Mutating a nanobody against a zinc-ribbon protein

The target was a zinc-ribbon domain-containing protein from a marine sediment metagenome, possibly just one domain of it, and the starting binder was a 125-residue nanobody (VHH).

Target sequence: MKCPECEKAGLKSTIYDPGGYFITAMCVQSFWDEDGKRHVHDGNWRTKSYSCSNGHRWSESWRPKCPTCGKGGERKIINHNAAPL

Starting design: QVQLVESGGGSVQAGGSLRLSCAASGSISSYSMMGWFRQAPGKEREGVAALSSDQRTMYYANSVKGRFTVSLDNAKNTVYLQMNSLKPEDTALYYCAASDEPSYGAAFYDYWKYWGQGTQVTVSA

Backbone model:
């Protein structure tokens, strides 16, 4: 993993992992389809927040992918660099 | 202006349980997150558990997941931390905190605006 801001700037940095994550509290859909294959549609976002040795902060959010049909699996980056702290 | 007062700290043996309470003097529904941080001697303050005011988003540190539960009573302006299966590694000063930052920025302790004085939790082997 690399800091998004440092990568854009061509800088090296150390990344700090907080050791926990956020999760939403939505219902998970689970069922077997007509071919007997299991689907798990988990729409809950997991989010981890990171910082780097150059003082940048961001979060990565993701949803798990269904093992059968591939529904889900989205990822996004959320920038928190509005002000240095 | 929110004032936060923790209670329920103390000493217990490993495997025991404690419940921390944090009473807020003002409305907590105006903030995005309420939660708990801890600091052991010689260590940095770390996030333990947090809950959004609408109760739809929660955070747990990996070290406490499955053992600790954060909950919130909006009518009483109180946040709770139920701590089960306590370990000596859980020994720390526990702080209640409130944030008006977006949920995911709240992982950073310096984004939290309001802090309690802390309550000591000591877990003996």
């Amino acid at each position: 993993m690399k800091c998004p801001e440092c990568e854009k700037a061509g800088l090296k940095s150390t990344i700090y992992d907080p050791g926990g994550y956020f999760i939403t509290a939505m219902c998970v859909q689970s069922f077997w389809d007509e071919d007997g294959k299991r689907h798990v549609h988990d729409g809950n976002w997991r989010t981890k927040s990171y910082s780097c040795s150059n003082g940048h902060r961001w979060s990565e959010s993701w949803r798990p992918k269904c093992p059968t049909c591939g529904k889900g699996g989205e990822r996004k980056i959320i920038n928190h660099n509005a002000a240095p702290l | 202006q929110v004032q936060l007062v923790e209670s329920g700290g103390g000493s217990v043996q490993a495997g025991g349980s404690l419940r921390l309470s944090c009473a807020a003097s003002g409305s907590i529904s105006s903030y995005s997150m309420m939660g708990w941080f801890r600091q052991a001697p010689g260590k940095e303050r770390e996030g333990v558990a947090a809950l959004s005011s609408d109760q739809r988003t929660m955070y747990y540190a990996n070290s406490v997941k499955g053992r600790f539960t954060v909950s919130l009573d909006n009518a009483k302006n109180t946040v709770y931390l139920q701590m089960n299966s306590l370990k000596p590694e859980d020994t720390a000063l526990y702080y209640c905190a409130a944030s008006d930052e977006p949920s995911y920025g709240a992982a950073f302790y310096d984004y939290w605006k309001y802090w309690g004085q802390g309550t000591q939790v000591t877990v003996s082997a």

Residues are numbered sequentially along each chain, not by an antibody scheme. All structures and outcomes here were computed, so the rankings reflect predicted interfaces and no measured affinity.

The starting design sat with CDR2 along the target strand running from G20 to T24. Binder R56 and M58 made backbone hydrogen bonds with target A25 and I23, while framework N62 and K65 hydrogen-bonded to target G19 and Y21. Binder M33, T57, Y59, Y104 and A107 gathered around target F22. CDR3 also covered neighbouring strands, with F108 against target S49, Y50 and R57, and D110 in a salt bridge with that arginine. Each trial mutated the template, meaning the best design so far, and was compared with it.

Trial 1. Y59D replaced a CDR2 tyrosine that lay across target G20, Y21 and F22. The mutation was predicted to be damaging, and no reliable binding pose emerged. A short, charged aspartate probably could not cover the backbone and aromatic surface that the ring had covered.

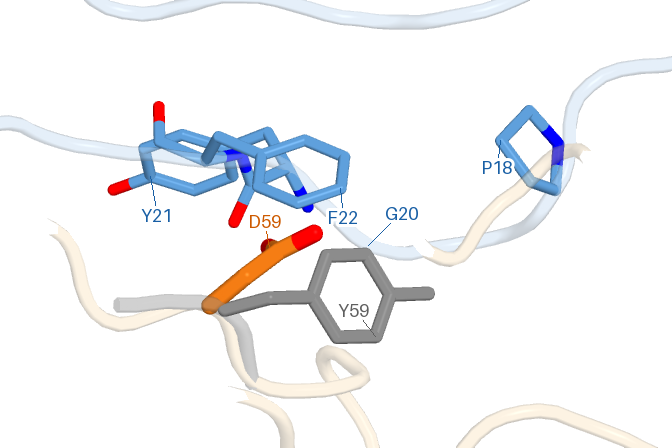
Y59D overlaid on the template's pose near target G20, Y21 and F22, with the old side chain gray, the new one orange and target residues blue. These views use one predicted model apiece and draw its polar contacts as dashes; the text counts only contacts that most of the models share.

Trial 2. D110T+Y111R changed two CDR3 residues: D110 formed the salt bridge with target R57, and Y111 only grazed target R57 and H80. The variant ranked lower and could not be placed with confidence. Removing a negative charge and adding a positive one beside an arginine may have been unfavourable, though the two effects were not separated.

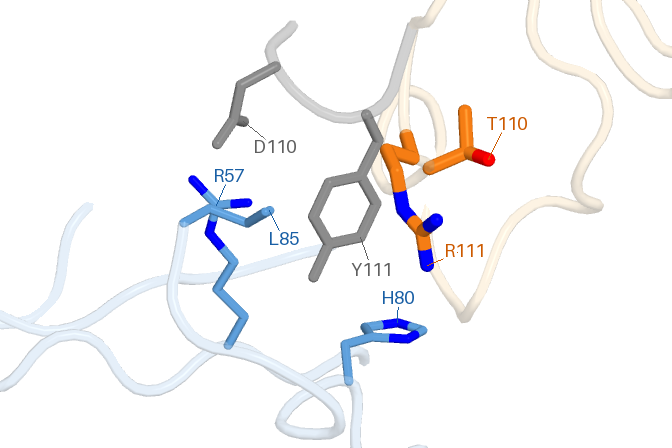
D110T+Y111R overlaid on the template's pose near target R57, H80 and L85.

Trial 3. A107V enlarged a CDR3 alanine that rested on target F22. It was predicted to be tolerated, with no clear gain, and was not kept. Valine reached target P18 and S49 as well as F22, suggesting room for a slightly larger group but little reward for filling it.

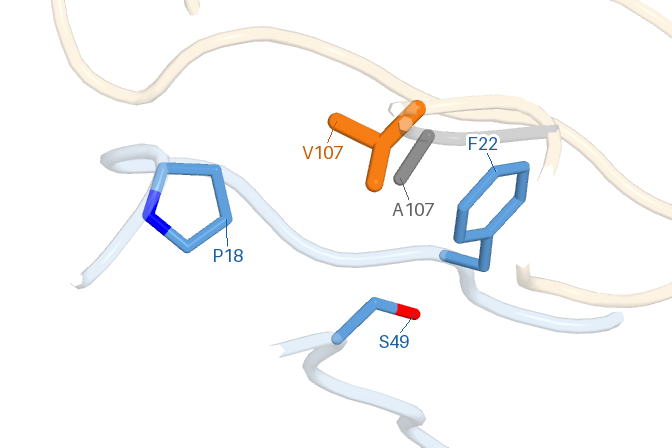
A107V with target P18, F22 and S49.

Trial 4. M58V+Y59W altered adjacent CDR2 residues. M58 lay against target I23 and paired with its backbone, while Y59 covered target G20 to F22. The pair was inferior by the score, and its pose was uncertain. A branched valine or a bulky indole might have disturbed the fit along the strand, but this trial could not distinguish them.

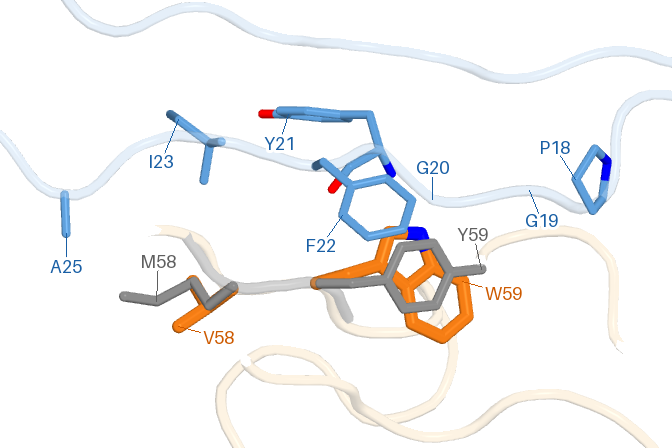
M58V+Y59W with target G20, Y21, F22, I23 and A25.

Trial 5. Y59S+D110P replaced both the ring over target G20 to F22 and the charged partner of target R57. Predicted affinity fell, and no dependable pose was found. Serine offers little packing surface, and proline lacks the charge and restricts the backbone, so either could have been responsible.

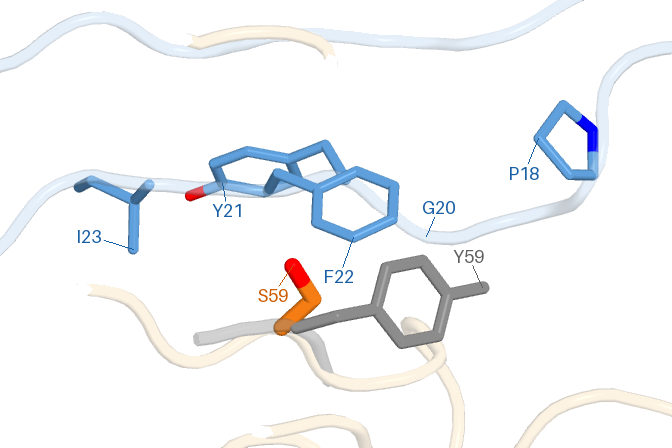
Y59S overlaid on the template's pose near target G20, Y21 and F22.

Trial 6. Y59H+A106N changed the same tyrosine along with a CDR3 alanine that just brushed target F22. This variant ranked lower, without a trustworthy placement. Both mutations put more polar groups near the target's phenylalanine, a plausible cost that could not be assigned to one of them.

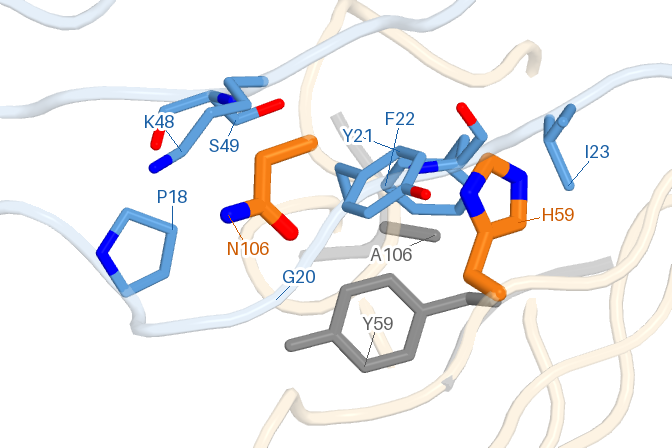
Y59H+A106N overlaid on the template's pose near target G20, Y21, F22 and S49.

Trial 7. M58F+G105L replaced the methionine on target I23 and a CDR3 glycine in marginal contact with target H80. The combination was predicted to be advantageous and became the template. F58 kept the backbone hydrogen bond to target I23 but packed against A25, and L105 settled on target H80. Added hydrophobic contact probably helped, although neither mutation was tested alone.

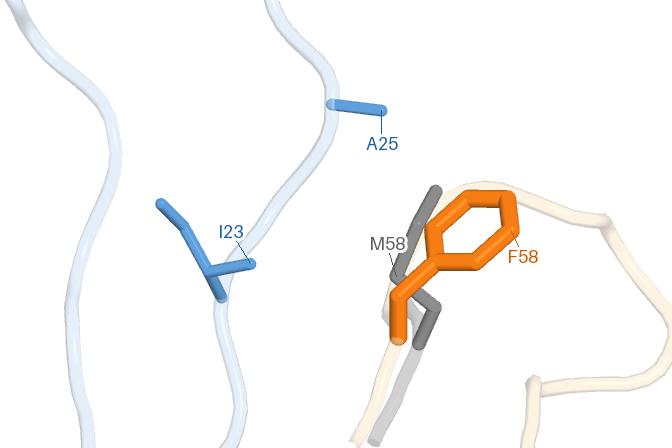
M58F with target I23 and A25.

Trial 8. Y59L put an aliphatic side chain in place of the ring on target G20, Y21 and F22. Predicted affinity fell sharply, and the complex had no reliable pose. Hydrophobicity alone was apparently insufficient, perhaps because leucine has neither the flat face nor the hydroxyl of tyrosine.

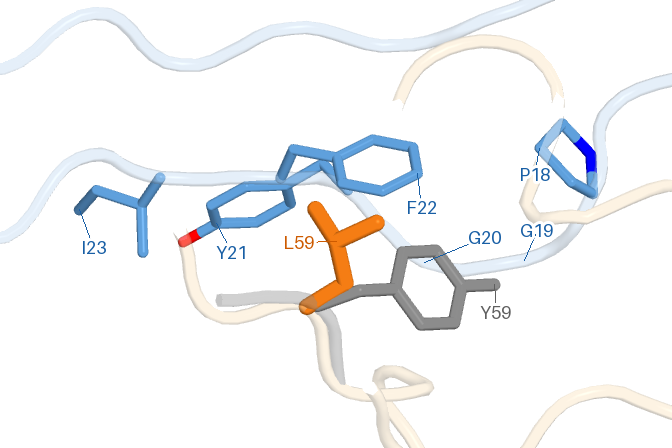
Y59L overlaid on the template's pose near target G20, Y21 and F22.

Trial 9. Y104L changed a CDR3 tyrosine that, in this template, touched target H80 and hydrogen-bonded through its backbone to target S49. The variant was far superior by the score and was carried forward. L104 kept both interactions and also packed on target F22, T47 and S59. Elsewhere, binder Y60 gained packing on target Y21, K65 traded its hydrogen bond to that residue for packing, L105 reached target R57, and M33 left target F22. Leucine seemed to fit this surface better than the long ring, letting the whole interface settle.

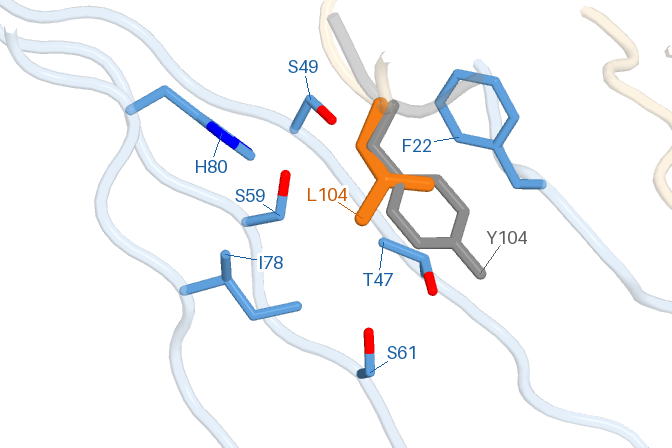
Y104L with target F22, T47, S49, S59 and H80.

Trial 10. L104I swapped in an isomer of the leucine that contacted target F22, T47, S49, S59 and H80. It ranked much lower. Isoleucine touched target T47, S59, I78 and H80 but lost F22 and the hydrogen bond to S49. Binder Y60 lost its backbone pairing and packing with target Y21, and M33 returned to target F22. Since size was unchanged, branching next to the backbone was the likely problem.

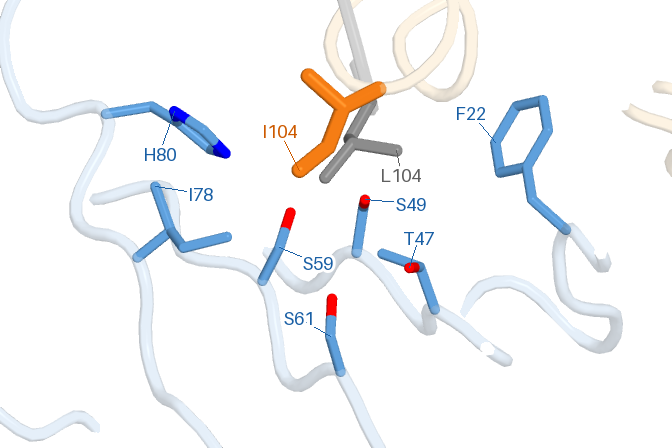
L104I with target F22, T47, S49, S59, I78 and H80.

Trial 11. Y59W, this time alone, enlarged the ring lying on target G20, Y21 and F22. It was predicted to be severely damaging. Tryptophan still covered all three residues, but binder N62 lost its hydrogen bonds and packing with target G19. The larger ring may have pushed that end of the interface apart.

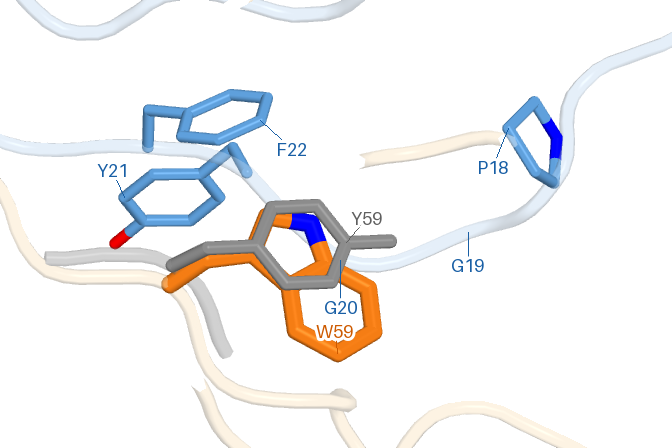
Y59W with target G19, G20, Y21 and F22.

Trial 12. M34L changed a CDR1 residue that had no consistent contact with the target. The ranking stayed about level, and the template was retained. Leucine made no steady contact either, as might be expected of a conservative swap at a position that usually faces the nanobody's core.

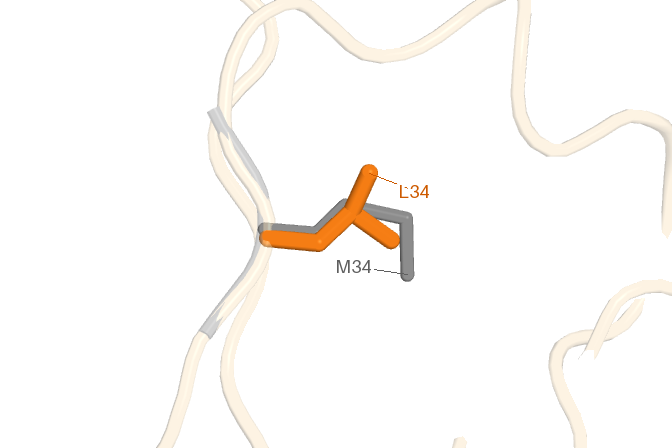
M34L, with no target residue near enough to be drawn.

Trial 13. A107L lengthened the alanine that now sat against target P18 and F22. Predicted affinity dropped steeply. Leucine touched only F22, binder L105 shifted onto target F22 and T47, and M33 regained target F22. Binder Y60 and K65 lost their contacts with target Y21. Valine had been tolerated in an earlier template, so leucine probably exceeded the available space.

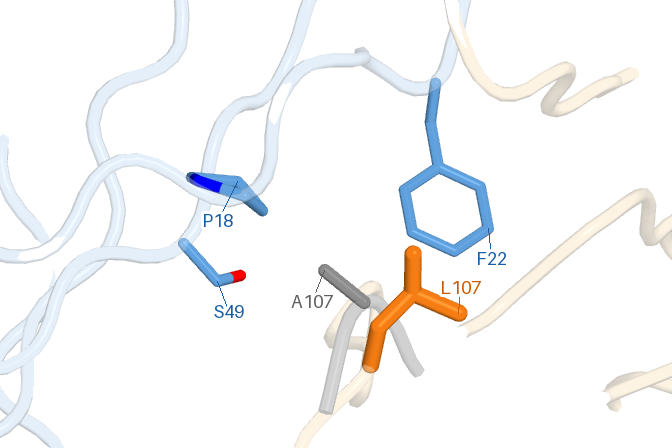
A107L with target P18, F22 and S49.

Trial 14. F108W enlarged a CDR3 ring that spanned target P18, S49, Y50, S51 and R57. The mutation was predicted to be tolerated but was not adopted. Tryptophan gave up P18 and S51 and gained H80, while binder Y111 reached target R57. Binder L104 lost its hydrogen bond to target S49 and its packing on target S59, and L105 left target R57. The gains and losses appeared to cancel.

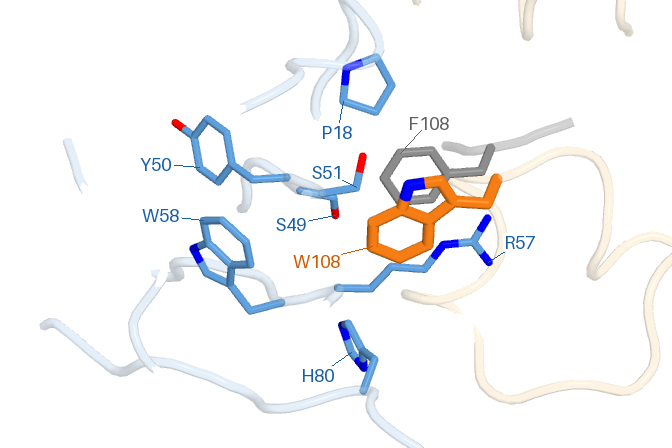
F108W with target P18, S49, Y50, S51, R57 and H80.

Trial 15. Y59K introduced a flexible, positively charged chain where tyrosine covered target G20 to F22. The variant was far inferior by the score, with no credible pose. Like aspartate, lysine probably lost the ring's packing while bringing a charge to a largely uncharged patch.

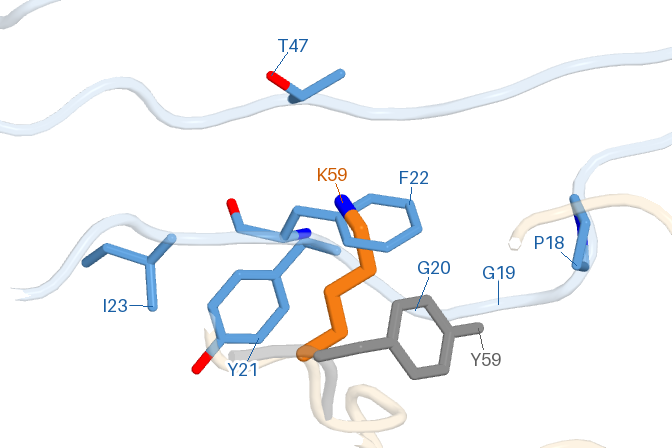
Y59K overlaid on the template's pose near target G20, Y21 and F22.

Trial 16. L104N substituted a polar residue of similar shape for the leucine on target F22, T47, S59 and H80. It ranked far below the template. N104 made backbone hydrogen bonds to target S49 and S59 and still touched H80, but no longer packed on F22 or T47. Binder M33 and S103 moved onto target F22, while Y60 and K65 lost target Y21. An extra hydrogen bond apparently could not replace the nonpolar fit.

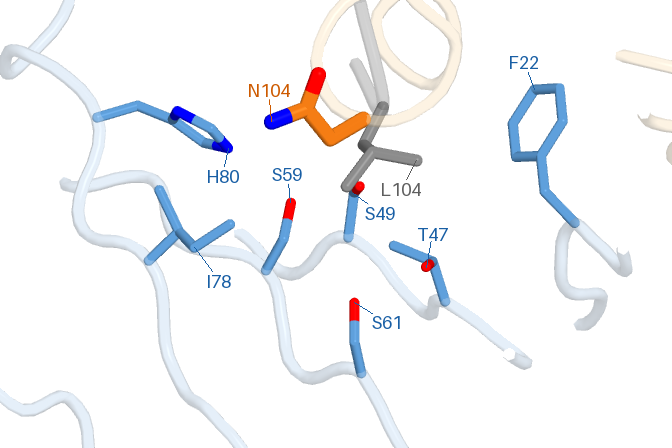
L104N with target F22, T47, S49, S59 and H80.

Trial 17. F58Y+Y59R changed the phenylalanine that paired with target I23 and rested on A25, together with the tyrosine on target G20 to F22. Predicted affinity fell a long way, and the pose was unresolved. Earlier results at binder position 59 made arginine the likelier cause, but the added hydroxyl at 58 was not tested separately.

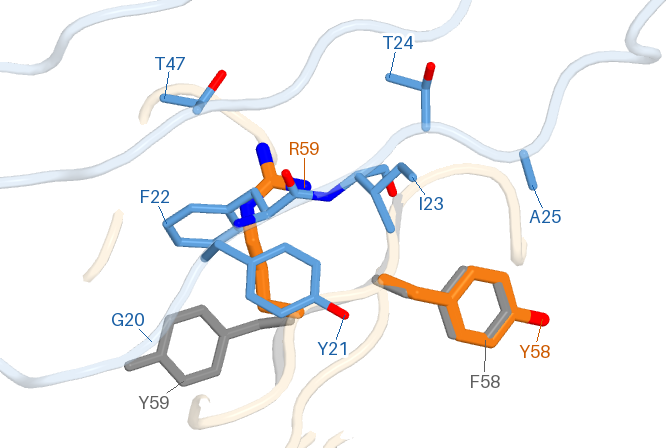
F58Y+Y59R overlaid on the template's pose near target Y21, F22, I23 and A25.

Trial 18. Y111W enlarged a CDR3 aromatic residue that had no steady target contact in this template. The variant ranked higher and became the new template. W111 made no steady contact either, although binder F108 gained packing on target Y16. The contacts did not clearly explain the gain, which may have come indirectly through the shape of the loop.

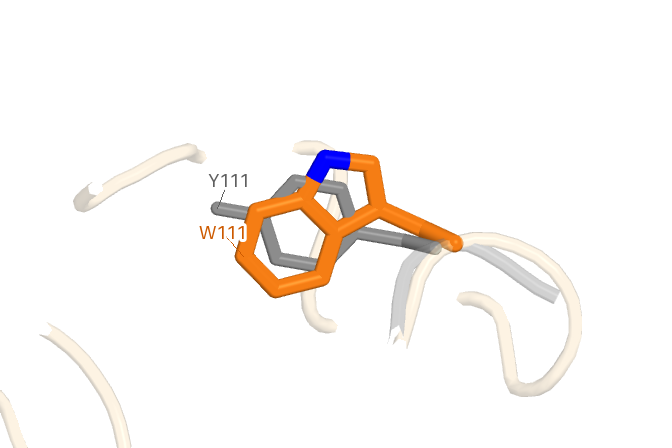
Y111W, with no target residue near enough to be drawn.

Trial 19. Y59F removed only the hydroxyl from the tyrosine, which in this template hydrogen-bonded to the backbone of target G20 besides packing on G20, Y21 and F22. The mutation was predicted to be strongly damaging. Phenylalanine kept the packing but lacked that bond. Binder Y60 lost its backbone pairing with target Y21, L104 left target H80, L105 left target R57, and M33 returned to target F22. The hydroxyl probably helped hold the binder in register along the strand.

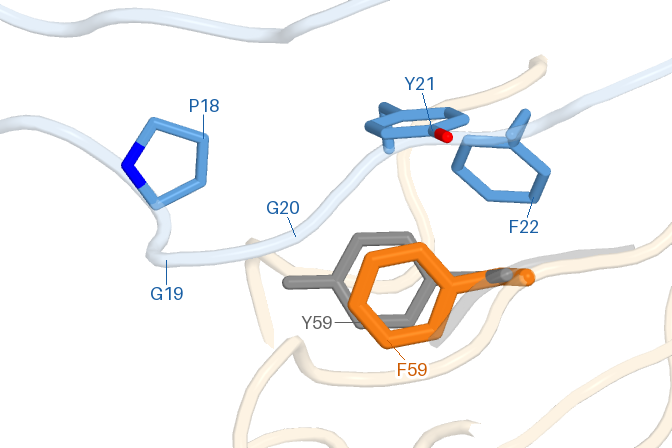
Y59F with target G19, G20, Y21 and F22.

The best design overall was the template from trial 18, carrying M58F+Y104L+G105L+Y111W. It ranked far above the starting design, and its interface was predicted with confidence.

Final design: QVQLVESGGGSVQAGGSLRLSCAASGSISSYSMMGWFRQAPGKEREGVAALSSDQRTFYYANSVKGRFTVSLDNAKNTVYLQMNSLKPEDTALYYCAASDEPSLLAAFYDWWKYWGQGTQVTVSA

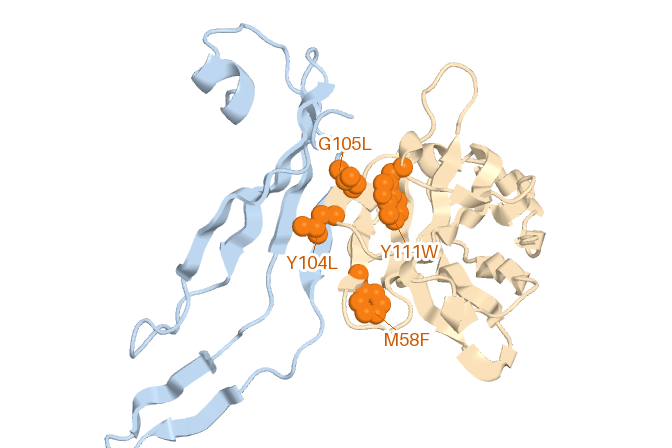
The whole final complex, with the target pale blue, the binder pale orange and the side chains that differ from the start shown as orange spheres.

Against this target, the predictions favoured a binder that paired with the exposed strand and closely surrounded target F22. Binder R56, F58, Y60 and N62 made backbone hydrogen bonds to target A25, I23, Y21 and G19, respectively. Binder position 59 needed tyrosine, apparently for both its flat ring and its hydroxyl, since every variant that replaced it ranked lower.

In CDR3, the predictions favoured leucine at 104, against target F22, T47 and H80, over tyrosine, isoleucine or asparagine. Position 107 suited a small side chain, and 108 accepted phenylalanine or tryptophan over target S49, Y50 and R57. Tryptophan at 111 helped without steady target contact. Phenylalanine at 58 and leucine at 105 were supported only as a pair, and D110, the partner of target R57, looked worth keeping but was never mutated alone.

The changes to avoid were any replacement of binder Y59, polarity or branching next to the backbone at 104, and leucine-sized bulk at 107. Several of the largest predicted losses also broke the backbone pairing of binder Y60 with target Y21, so the predictions favoured side chains that fitted locally while leaving that pairing intact.